# Editing a nanobody against a methylated-DNA-[protein]-cysteine S-methyltransferase domain protein

The target is a methylated-DNA-[protein]-cysteine S-methyltransferase DNA binding domain-containing protein from Kordiimonadaceae.

Target sequence: MRVRPDVADRIYALVRHVQFGEVASYGMIASLLPGVTARMVGTAMSGAPQDVPWQRIINSGGKISDRDGADRQRLRLEEEGVSFSPSGRISWKQHGWAGPSDDWLASVGLEIPEYLAITQAWPGRR

Starting nanobody, numbered sequentially: QVQLQESGGGLVQAGGSLRLSCAASGTTSRYRISGWYRQAPGKQREWVAGILSSGSTSYADFVKGRFTISRDNAKNTVFLQMNSLKPEDTAVYYCNRFNPNEALEDSPWGKGTQVTVSS

A model of the two together, with the target as the first chain:
Amino acid sequence: MRVRPDVADRIYALVRHVQFGEVASYGMIASLLPGVTARMVGTAMSGAPQDVPWQRIINSGGKISDRDGADRQRLRLEEEGVSFSPSGRISWKQHGWAGPSDDWLASVGLEIPEYLAITQAWPGRR
Amino acid sequence: QVQLQESGGGLVQAGGSLRLSCAASGTTSRYRISGWYRQAPGKQREWVAGILSSGSTSYADFVKGRFTISRDNAKNTVFLQMNSLKPEDTAVYYCNRFNPNEALEDSPWGKGTQVTVSS
């Protein structure tokens, strides 16, 4: 399955907001993009341009999925200061993405109560 | 530990104005969003207005054009200017500060200030 280029570009633009040492889930990214699923985000990451920090996107359980490149992804995150438990999970409290910039939120017209409702469903928020 | 205190409520006639204040004690730099909410008797608390750390503002449809949210970072205070008040605006008004990286239950809320608009 392929993600349409215009959709992939929106996913990449948002993923660029995940900062050094931060981690987001596929679902977190999808939750901010109407019509985008976590599966689509995952597909886009496999083809991501070099400037997109794909290594910072993991599953909602706080783990890197088993796949080719999983060890490389973990190494890159560890180089950024991300710690993994013995079970292979990160702490969402310690490393969870703070969300996109205020300018990004304004640019897509996301109202504050909508944004709050979305982020409260993110891993580690309940 | 941040504590919030609302002030500026009171009794006002329809068409009148009030200015609410929300003063914070403690460091608030980690909160990206400040908000005003209200709750009328028998109703659920509803969002009224918000201001992002960038200064960008947003308003519920029922207050657009009448209410203005602003802040004074030096005083660590957020304001709600309420103009053209209607009886339907009668409620307890609450402020909060929110960080998307934290659980909503950990967000500081004020104790509220009563606004009563008579016809």
């Amino acid at each position: 399955m392929r993600v349409r280029p215009d959709v992939a570009d929106r996913i990449y633009a948002l993923v660029r907001h995940v900062q050094f040492g931060e981690v987001a889930s596929y679902g977190m990214i999808a939750s901010l993009l109407p019509g985008v699923t976590a599966r689509m985000v995952g597909t886009a990451m496999s083809g991501a341009p070099q400037d997109v920090p794909w290594q910072r996107i993991i599953n909602s359980g706080g783990k890197i999925s088993d796949r080719d490149g999983a060890d490389r992804q973990r190494l890159r995150l560890e180089e950024e200061g991300v710690s993994f438990s013995p079970s292979g999970r990160i702490s969402w409290k310690q490393h969870g993405w703070a969300g996109p910039s205020d300018d990004w939120l304004a640019s897509v017209g996301l109202e504050i109560p909508e944004y709050l409702a979305i982020t409260q469903a993110w891993p580690g928020r309940r | 530990q941040v504590q919030l205190q609302e002030s500026g409520g009171g009794l006002v006639q329809a068409g009148g104005s009030l200015r609410l204040s929300c003063a914070a004690s403690g460091t608030t730099s980690r909160y990206r969003i400040s908000g005003w909410y209200r709750q009328a008797p028998g109703k659920q608390r509803e969002w009224v207005a918000g201001i992002l750390s960038s200064g960008s503002t947003s308003y519920a449809d029922f207050v657009k054009g009448r209410f203005t949210i602003s802040r004074d970072n030096a005083k660590n205070t957020v304001f709600l200017q309420m103009n053209s008040l209607k009886p339907e605006d009668t409620a307890v008004y609450y402020c909060n500060r929110f960080n998307p990286n934290e659980a909503l239950e950990d967000s500081p809320w004020g104790k509220g200030t009563q606004v009563t608009v008579s016809s």

All structures and binding effects here are computed predictions, not experimental findings.

1. The starting nanobody is the first template, the design to beat. This candidate has tyrosine in place of Arg32 (CDR1) and arginine in place of Ser58 (CDR2). Arg32 salt-bridges the target's Asp102 and hydrogen-bonds to its backbone at Ala98 and Pro100; Ser58 hydrogen-bonds to target Glu111 and rests against Ile112. It would seem that the pair leaves predicted affinity far lower. No reliable pose emerges. Losing arginine's charge could be responsible, as could crowding at 58.

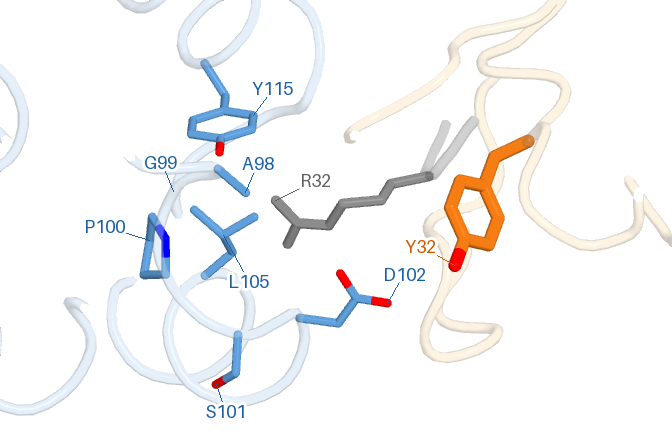
Tyrosine in place of Arg32, overlaid on the template's pose near target Ala98, Pro100 and Asp102, with the old side chain gray, the new one orange and target residues blue. Dashes in these pictures mark polar contacts in a single prediction; a bond that most other predictions lack is treated as absent in the text.

2. Next come histidine in place of Ser58, beside target Glu111 and Ile112, and serine in place of Leu104 (CDR3), which touches target Gln120 and hydrogen-bonds to it through the backbone. The binder bearing both is predicted to underperform the template badly. Its placement is uncertain. A ring may not fit where serine did, or the leucine's packing may be missed.

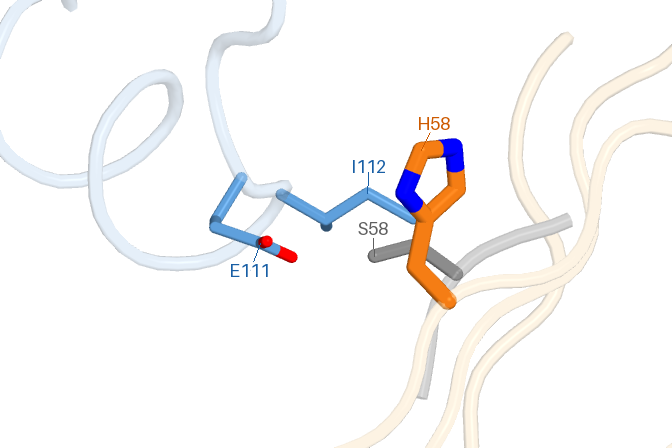
Histidine in place of Ser58, with target Glu111 and Ile112.

3. Histidine goes in place of Arg32, the partner of target Asp102, and tyrosine in place of Ala103 (CDR3), which only grazes target Gln120 and Arg125. For these edits, the model expects binding to fall. There is no dependable pose, but short, mostly neutral histidine would be a poor substitute in a salt bridge. The tyrosine may contribute too.

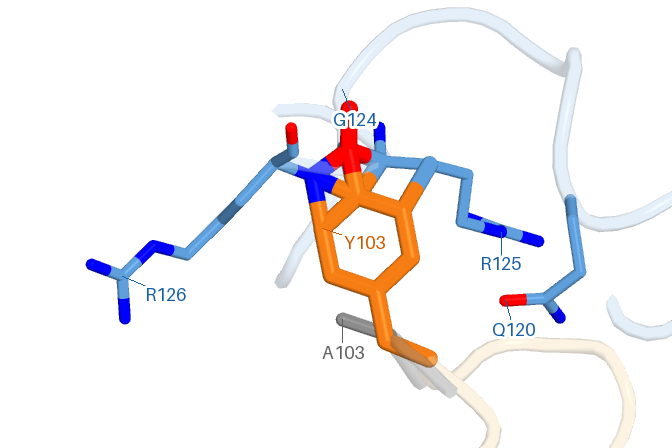
Tyrosine in place of Ala103, with target Gln120 and Arg125.

4. The only edit is lysine in place of Leu52 (CDR2), which lies against target Asp102 and Ile112. It would seem that lysine leaves predicted affinity lower. The complex is no longer modelled with confidence. Despite the nearby acid, this position probably needs a nonpolar side chain to cover Ile112.

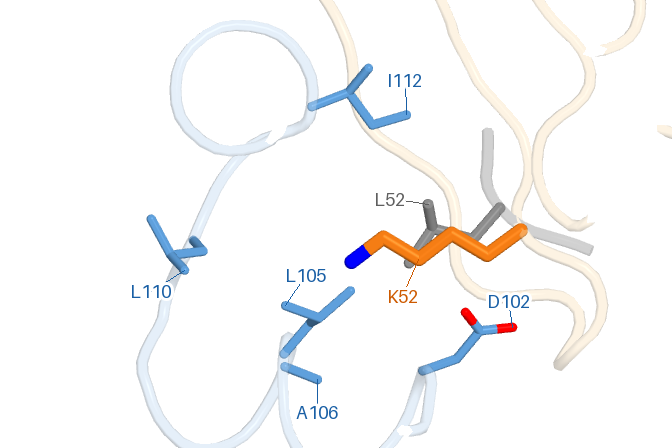
Lysine in place of Leu52, with target Asp102, Leu105 and Ile112.

5. In CDR3, isoleucine goes in place of Phe98, which contacts target Leu116 and Gln120, and serine in place of the lightly engaged Ala103. The binder bearing these is predicted to outperform the template by a wide margin, and becomes the new template. Ile98 keeps only Leu116, and Ser103 just brushes Arg125. The contacts do not explain the gain; a smaller residue at 98 may let the loop seat better, but neither edit is tested alone.

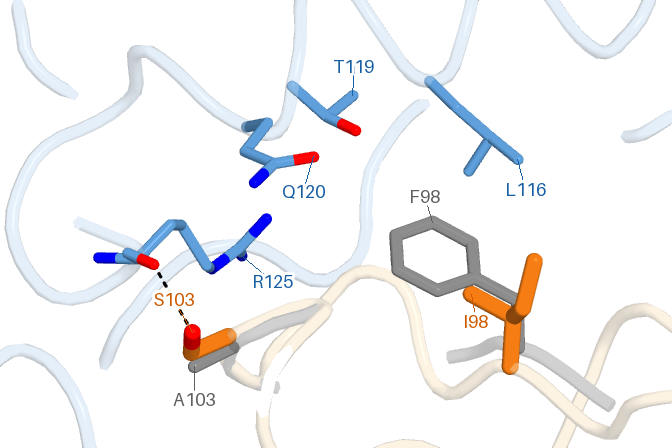
Isoleucine in place of Phe98 and serine in place of Ala103, with target Leu116, Gln120 and Arg125.

6. This candidate has arginine in place of Asn101 and aspartate in place of Glu105, both in CDR3. Asn101 touches target Ala98 and Arg125, hydrogen-bonding to the latter through side chain and backbone; Glu105 has no lasting contact. For this pair, the model expects binding to hold, so the template stays. Arg101 gives up the side-chain bond to Arg125 but reaches the target backbone at Gln94 and Gly96, perhaps an even trade. Asp105 remains unengaged.

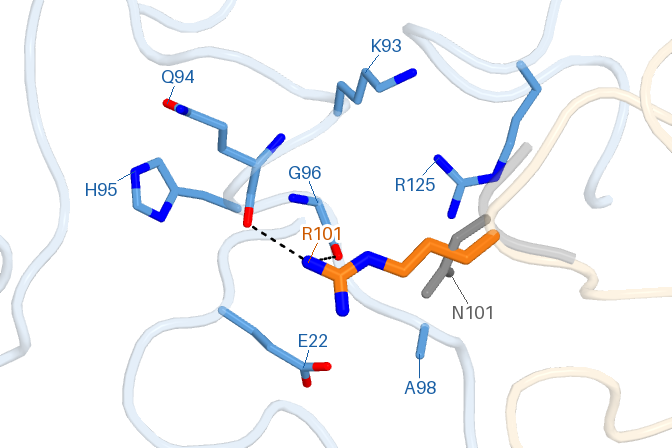
Arginine in place of Asn101, with target Gln94, Gly96, Ala98 and Arg125.

7. Isoleucine goes in place of Ser56, a CDR2 residue with no steady hold on the target. It would seem that this edit leaves predicted affinity higher, and it joins the template. Ile56 lies against target Asp102 and Ala106, probably burying helix surface that serine was too small to cover.

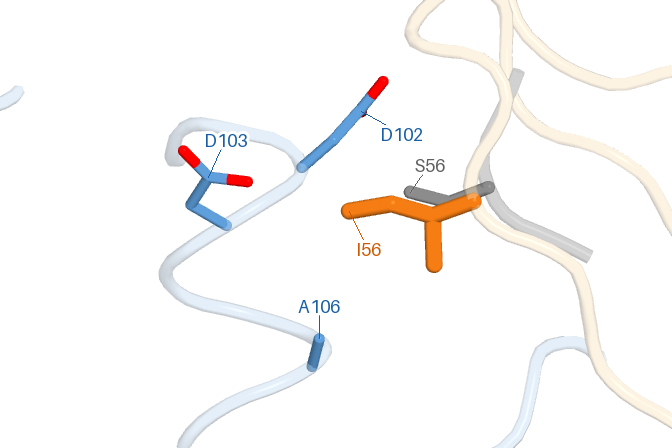
Isoleucine in place of Ser56, with target Asp102, Asp103 and Ala106.

8. Here aspartate goes in place of the binder's Glu102 (CDR3) and serine in place of Leu104. Both original residues make backbone hydrogen bonds to target Gln120, and the leucine also touches Gln120 and Leu116. The binder bearing the pair is predicted to fall far short of the template. Ser104 disengages, the new aspartate meets target Lys93, and the binder's Pro100 leaves target Tyr115 and Leu116. New bonds to target Trp97 and Arg125 do not compensate. CDR3 appears to have slipped, and Ser104, shared with candidate 2, is a suspect.

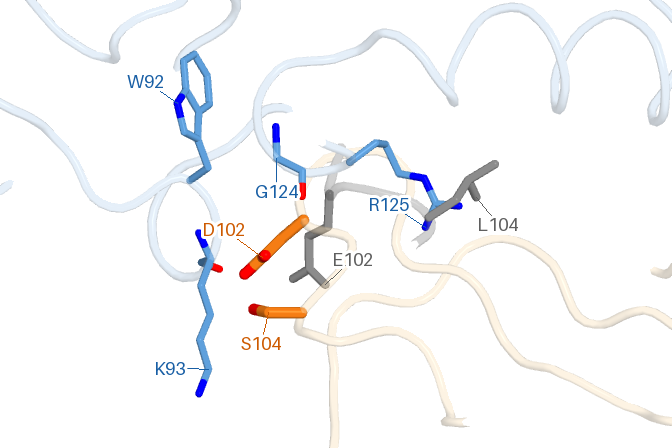
Aspartate in place of Glu102 and serine in place of Leu104, with the template overlaid on the new pose near target Lys93 and Arg125.

9. Tyrosine goes in place of Ile51 (CDR2), which scarcely reaches target Ile112, and valine in place of Asn101, the neighbour of target Ala98 and Arg125. For these edits, the model expects binding to rise, and both are carried forward. Tyr51 stays marginal, while Val101 contacts Ala98 and Trp122 and keeps the backbone bond to Arg125. The binder's Pro100 switches its backbone bond from Arg125 to Thr119, and its Ile33 loses target Leu116. Nonpolar packing on Trp122 is a plausible reason, though tyrosine may help indirectly.

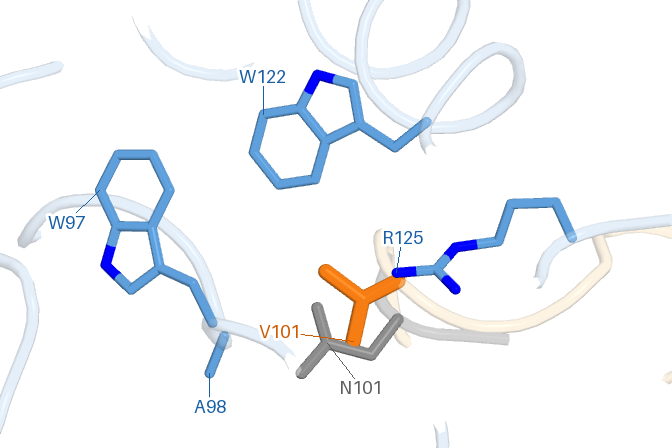
Valine in place of Asn101, with target Ala98, Trp122 and Arg125.

10. This candidate has phenylalanine in place of Leu52, against target Asp102 and Ile112, and glutamine in place of Val101, against target Ala98 and Trp122. It would seem that the combination leaves predicted affinity lower. Phe52 adds target Leu105, but nearby Ser54 loses its backbone bond to Asp102. Gln101 gives up Trp122, and the binder's Pro100 bonds to Arg125 again instead of Thr119. Either a nudged CDR2 or the lost packing could account for the drop.

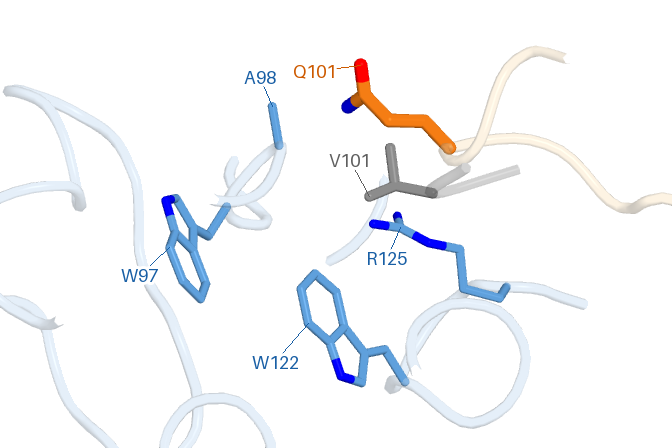
Glutamine in place of Val101, with target Ala98, Trp122 and Arg125.

11. Leucine goes in place of Ile98, which rests on target Leu116. The binder bearing leucine is predicted to underperform the template heavily. Leu98 still touches Leu116, so the contacts offer no explanation. Isoleucine branches closer to the backbone than leucine or the original phenylalanine, which may set the base of CDR3 more favorably.

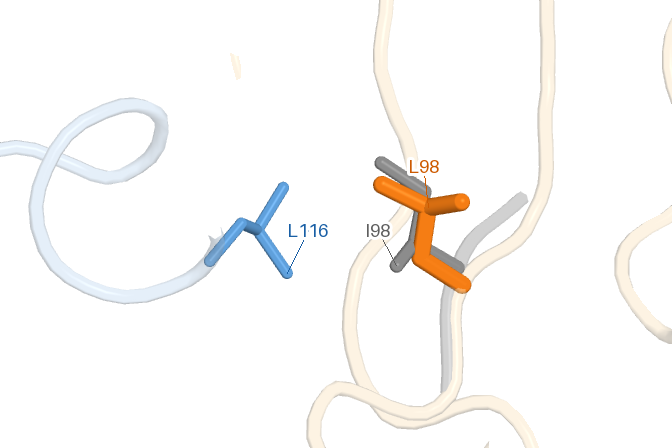
Leucine in place of Ile98, with target Leu116.

12. Tyrosine goes in place of Ser54 (CDR2), which holds target Asp102 with side-chain and backbone hydrogen bonds. For this edit, the model expects binding to fall. Tyr54 finds no stable contact, Arg32 loses its bonds to the target backbone, and framework Trp47 leaves target Ile112. Serine's short hydroxyl likely suits the carboxylate at a distance the ring cannot match.

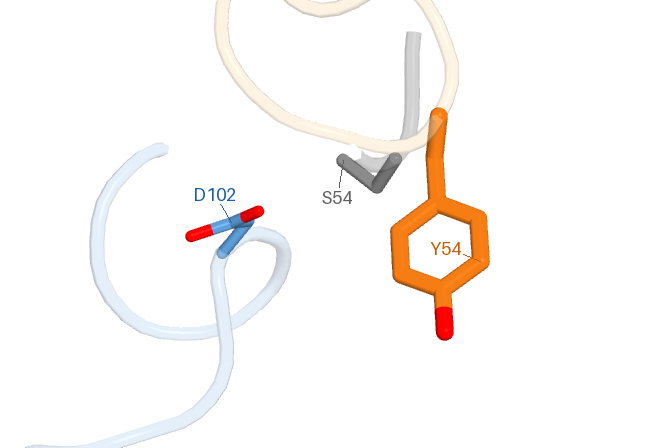
Tyrosine in place of Ser54, with target Asp102.

13. In CDR2, glutamate goes in place of Gly50, which barely meets target Ile112, and valine in place of Leu52, which covers Ile112 and Asp102. It would seem that these edits leave predicted affinity much lower. No trustworthy pose results. Glutamate could force a charge against a nonpolar surface, and valine may be too short to stand in for leucine.

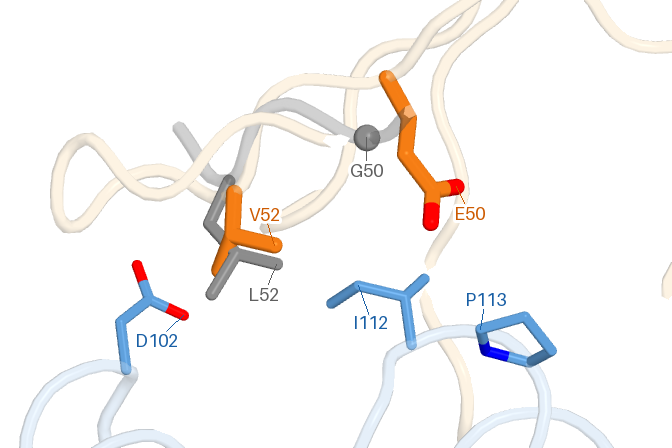
Glutamate in place of Gly50 and valine in place of Leu52, with target Asp102, Ile112 and Pro113.

14. Histidine goes in place of Ile56, now against target Asp102 and Asp103, and lysine in place of the binder's Pro100. That proline sits on target Tyr115, Leu116 and Thr119, with backbone bonds to Thr119 and Gln120. The binder bearing both is predicted to do far worse than the template. Its pose is unresolved. A flexible, charged lysine would plausibly cost both loop shape and packing, though histidine may share the blame.

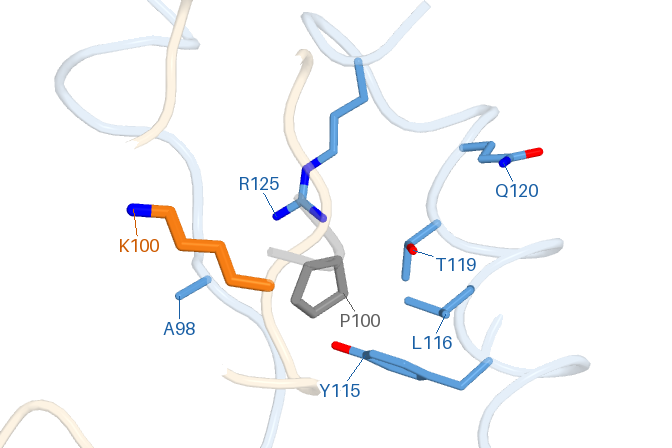
Lysine in place of Pro100, with target Tyr115, Leu116, Thr119 and Gln120.

15. This candidate has proline in place of Arg32 and threonine in place of Ile56, both of which engage target Asp102. For the pair, the model expects binding to fall sharply. Neither new residue keeps a steady contact. Proline cannot supply arginine's charge or hydrogen bonds, and threonine offers less nonpolar surface than isoleucine, so both may matter.

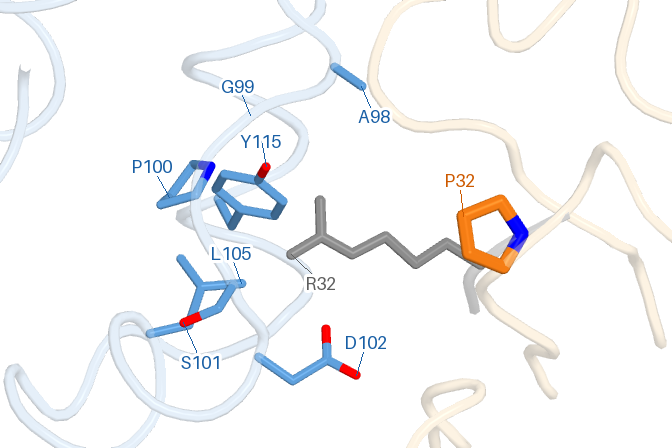
Proline in place of Arg32, with target Ala98, Pro100 and Asp102.

16. Glutamine goes in place of Arg32, the salt-bridge partner of target Asp102, and arginine in place of the binder's Glu102, whose backbone bonds to target Gln120. It would seem that together they leave predicted affinity far lower. Gln32 disengages, Arg102 bonds to the backbone of target Lys93, and the binder's Pro100 and Leu104 both release Gln120. Neutral glutamine apparently cannot do arginine's job, but the disturbed CDR3 could be equally costly.

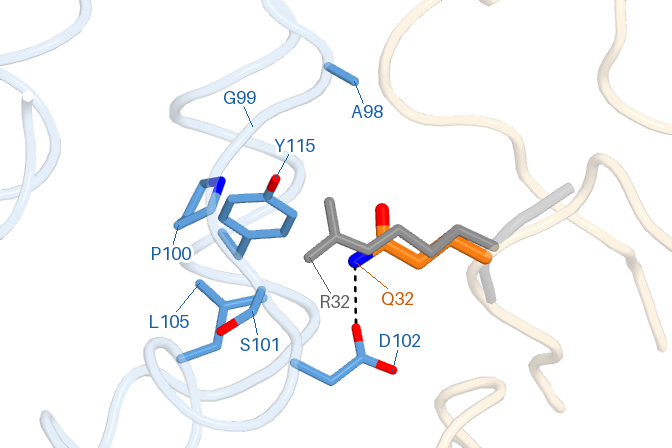
Glutamine in place of Arg32, with target Ala98, Pro100 and Asp102.

17. Serine goes in place of Ile33 (CDR1), which packs against target Ile112. The binder bearing serine is predicted to underperform the template greatly. The model cannot place it with confidence. A small polar residue probably leaves a gap in the nonpolar cluster around Ile112.

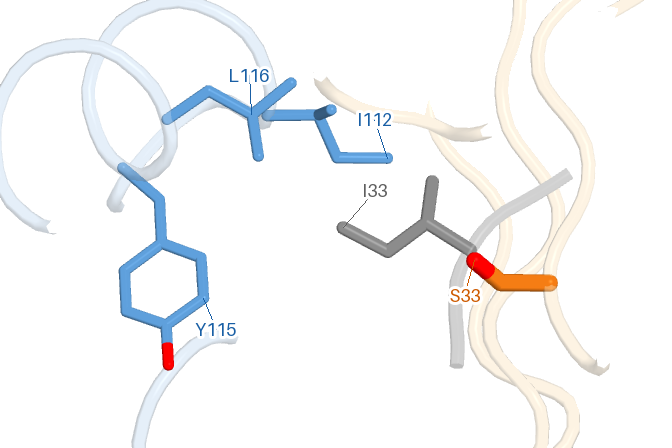
Serine in place of Ile33, overlaid on the template's pose near target Ile112, Tyr115 and Leu116.

The best design is candidate 9, which carries Tyr51, Ile56, Ile98, Val101 and Ser103. It has a confidently modelled interface and is predicted to bind far better than the starting nanobody.

Final sequence: QVQLQESGGGLVQAGGSLRLSCAASGTTSRYRISGWYRQAPGKQREWVAGYLSSGITSYADFVKGRFTISRDNAKNTVFLQMNSLKPEDTAVYYCNRINPVESLEDSPWGKGTQVTVSS

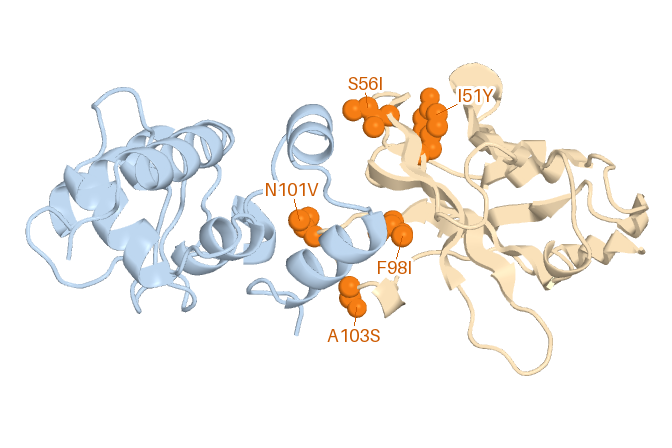
The final complex, with the target pale blue, the binder pale orange and side chains that differ from the start as orange spheres.

Around the target's Asp102, the predictions favor a binder with arginine at 32 for the salt bridge, serine at 54 for short hydrogen bonds and isoleucine at 56 for packing. Around the target's Ile112, they favor nonpolar cover from Ile33, Trp47 and Leu52, with small residues at 50 and 58. In CDR3, they favor Ile98 and Pro100 against the helix carrying target Leu116, valine at 101 beside target Trp122, and Glu102 and Leu104 holding target Gln120.

The clearest things to avoid, each predicted to weaken binding by itself, are serine at 33, lysine at 52, tyrosine at 54 and leucine at 98. Replacements of Gly50, Ser58, Pro100, Glu102, Leu104 and especially the repeatedly edited Arg32 are also disfavored, although these were only tried alongside other edits.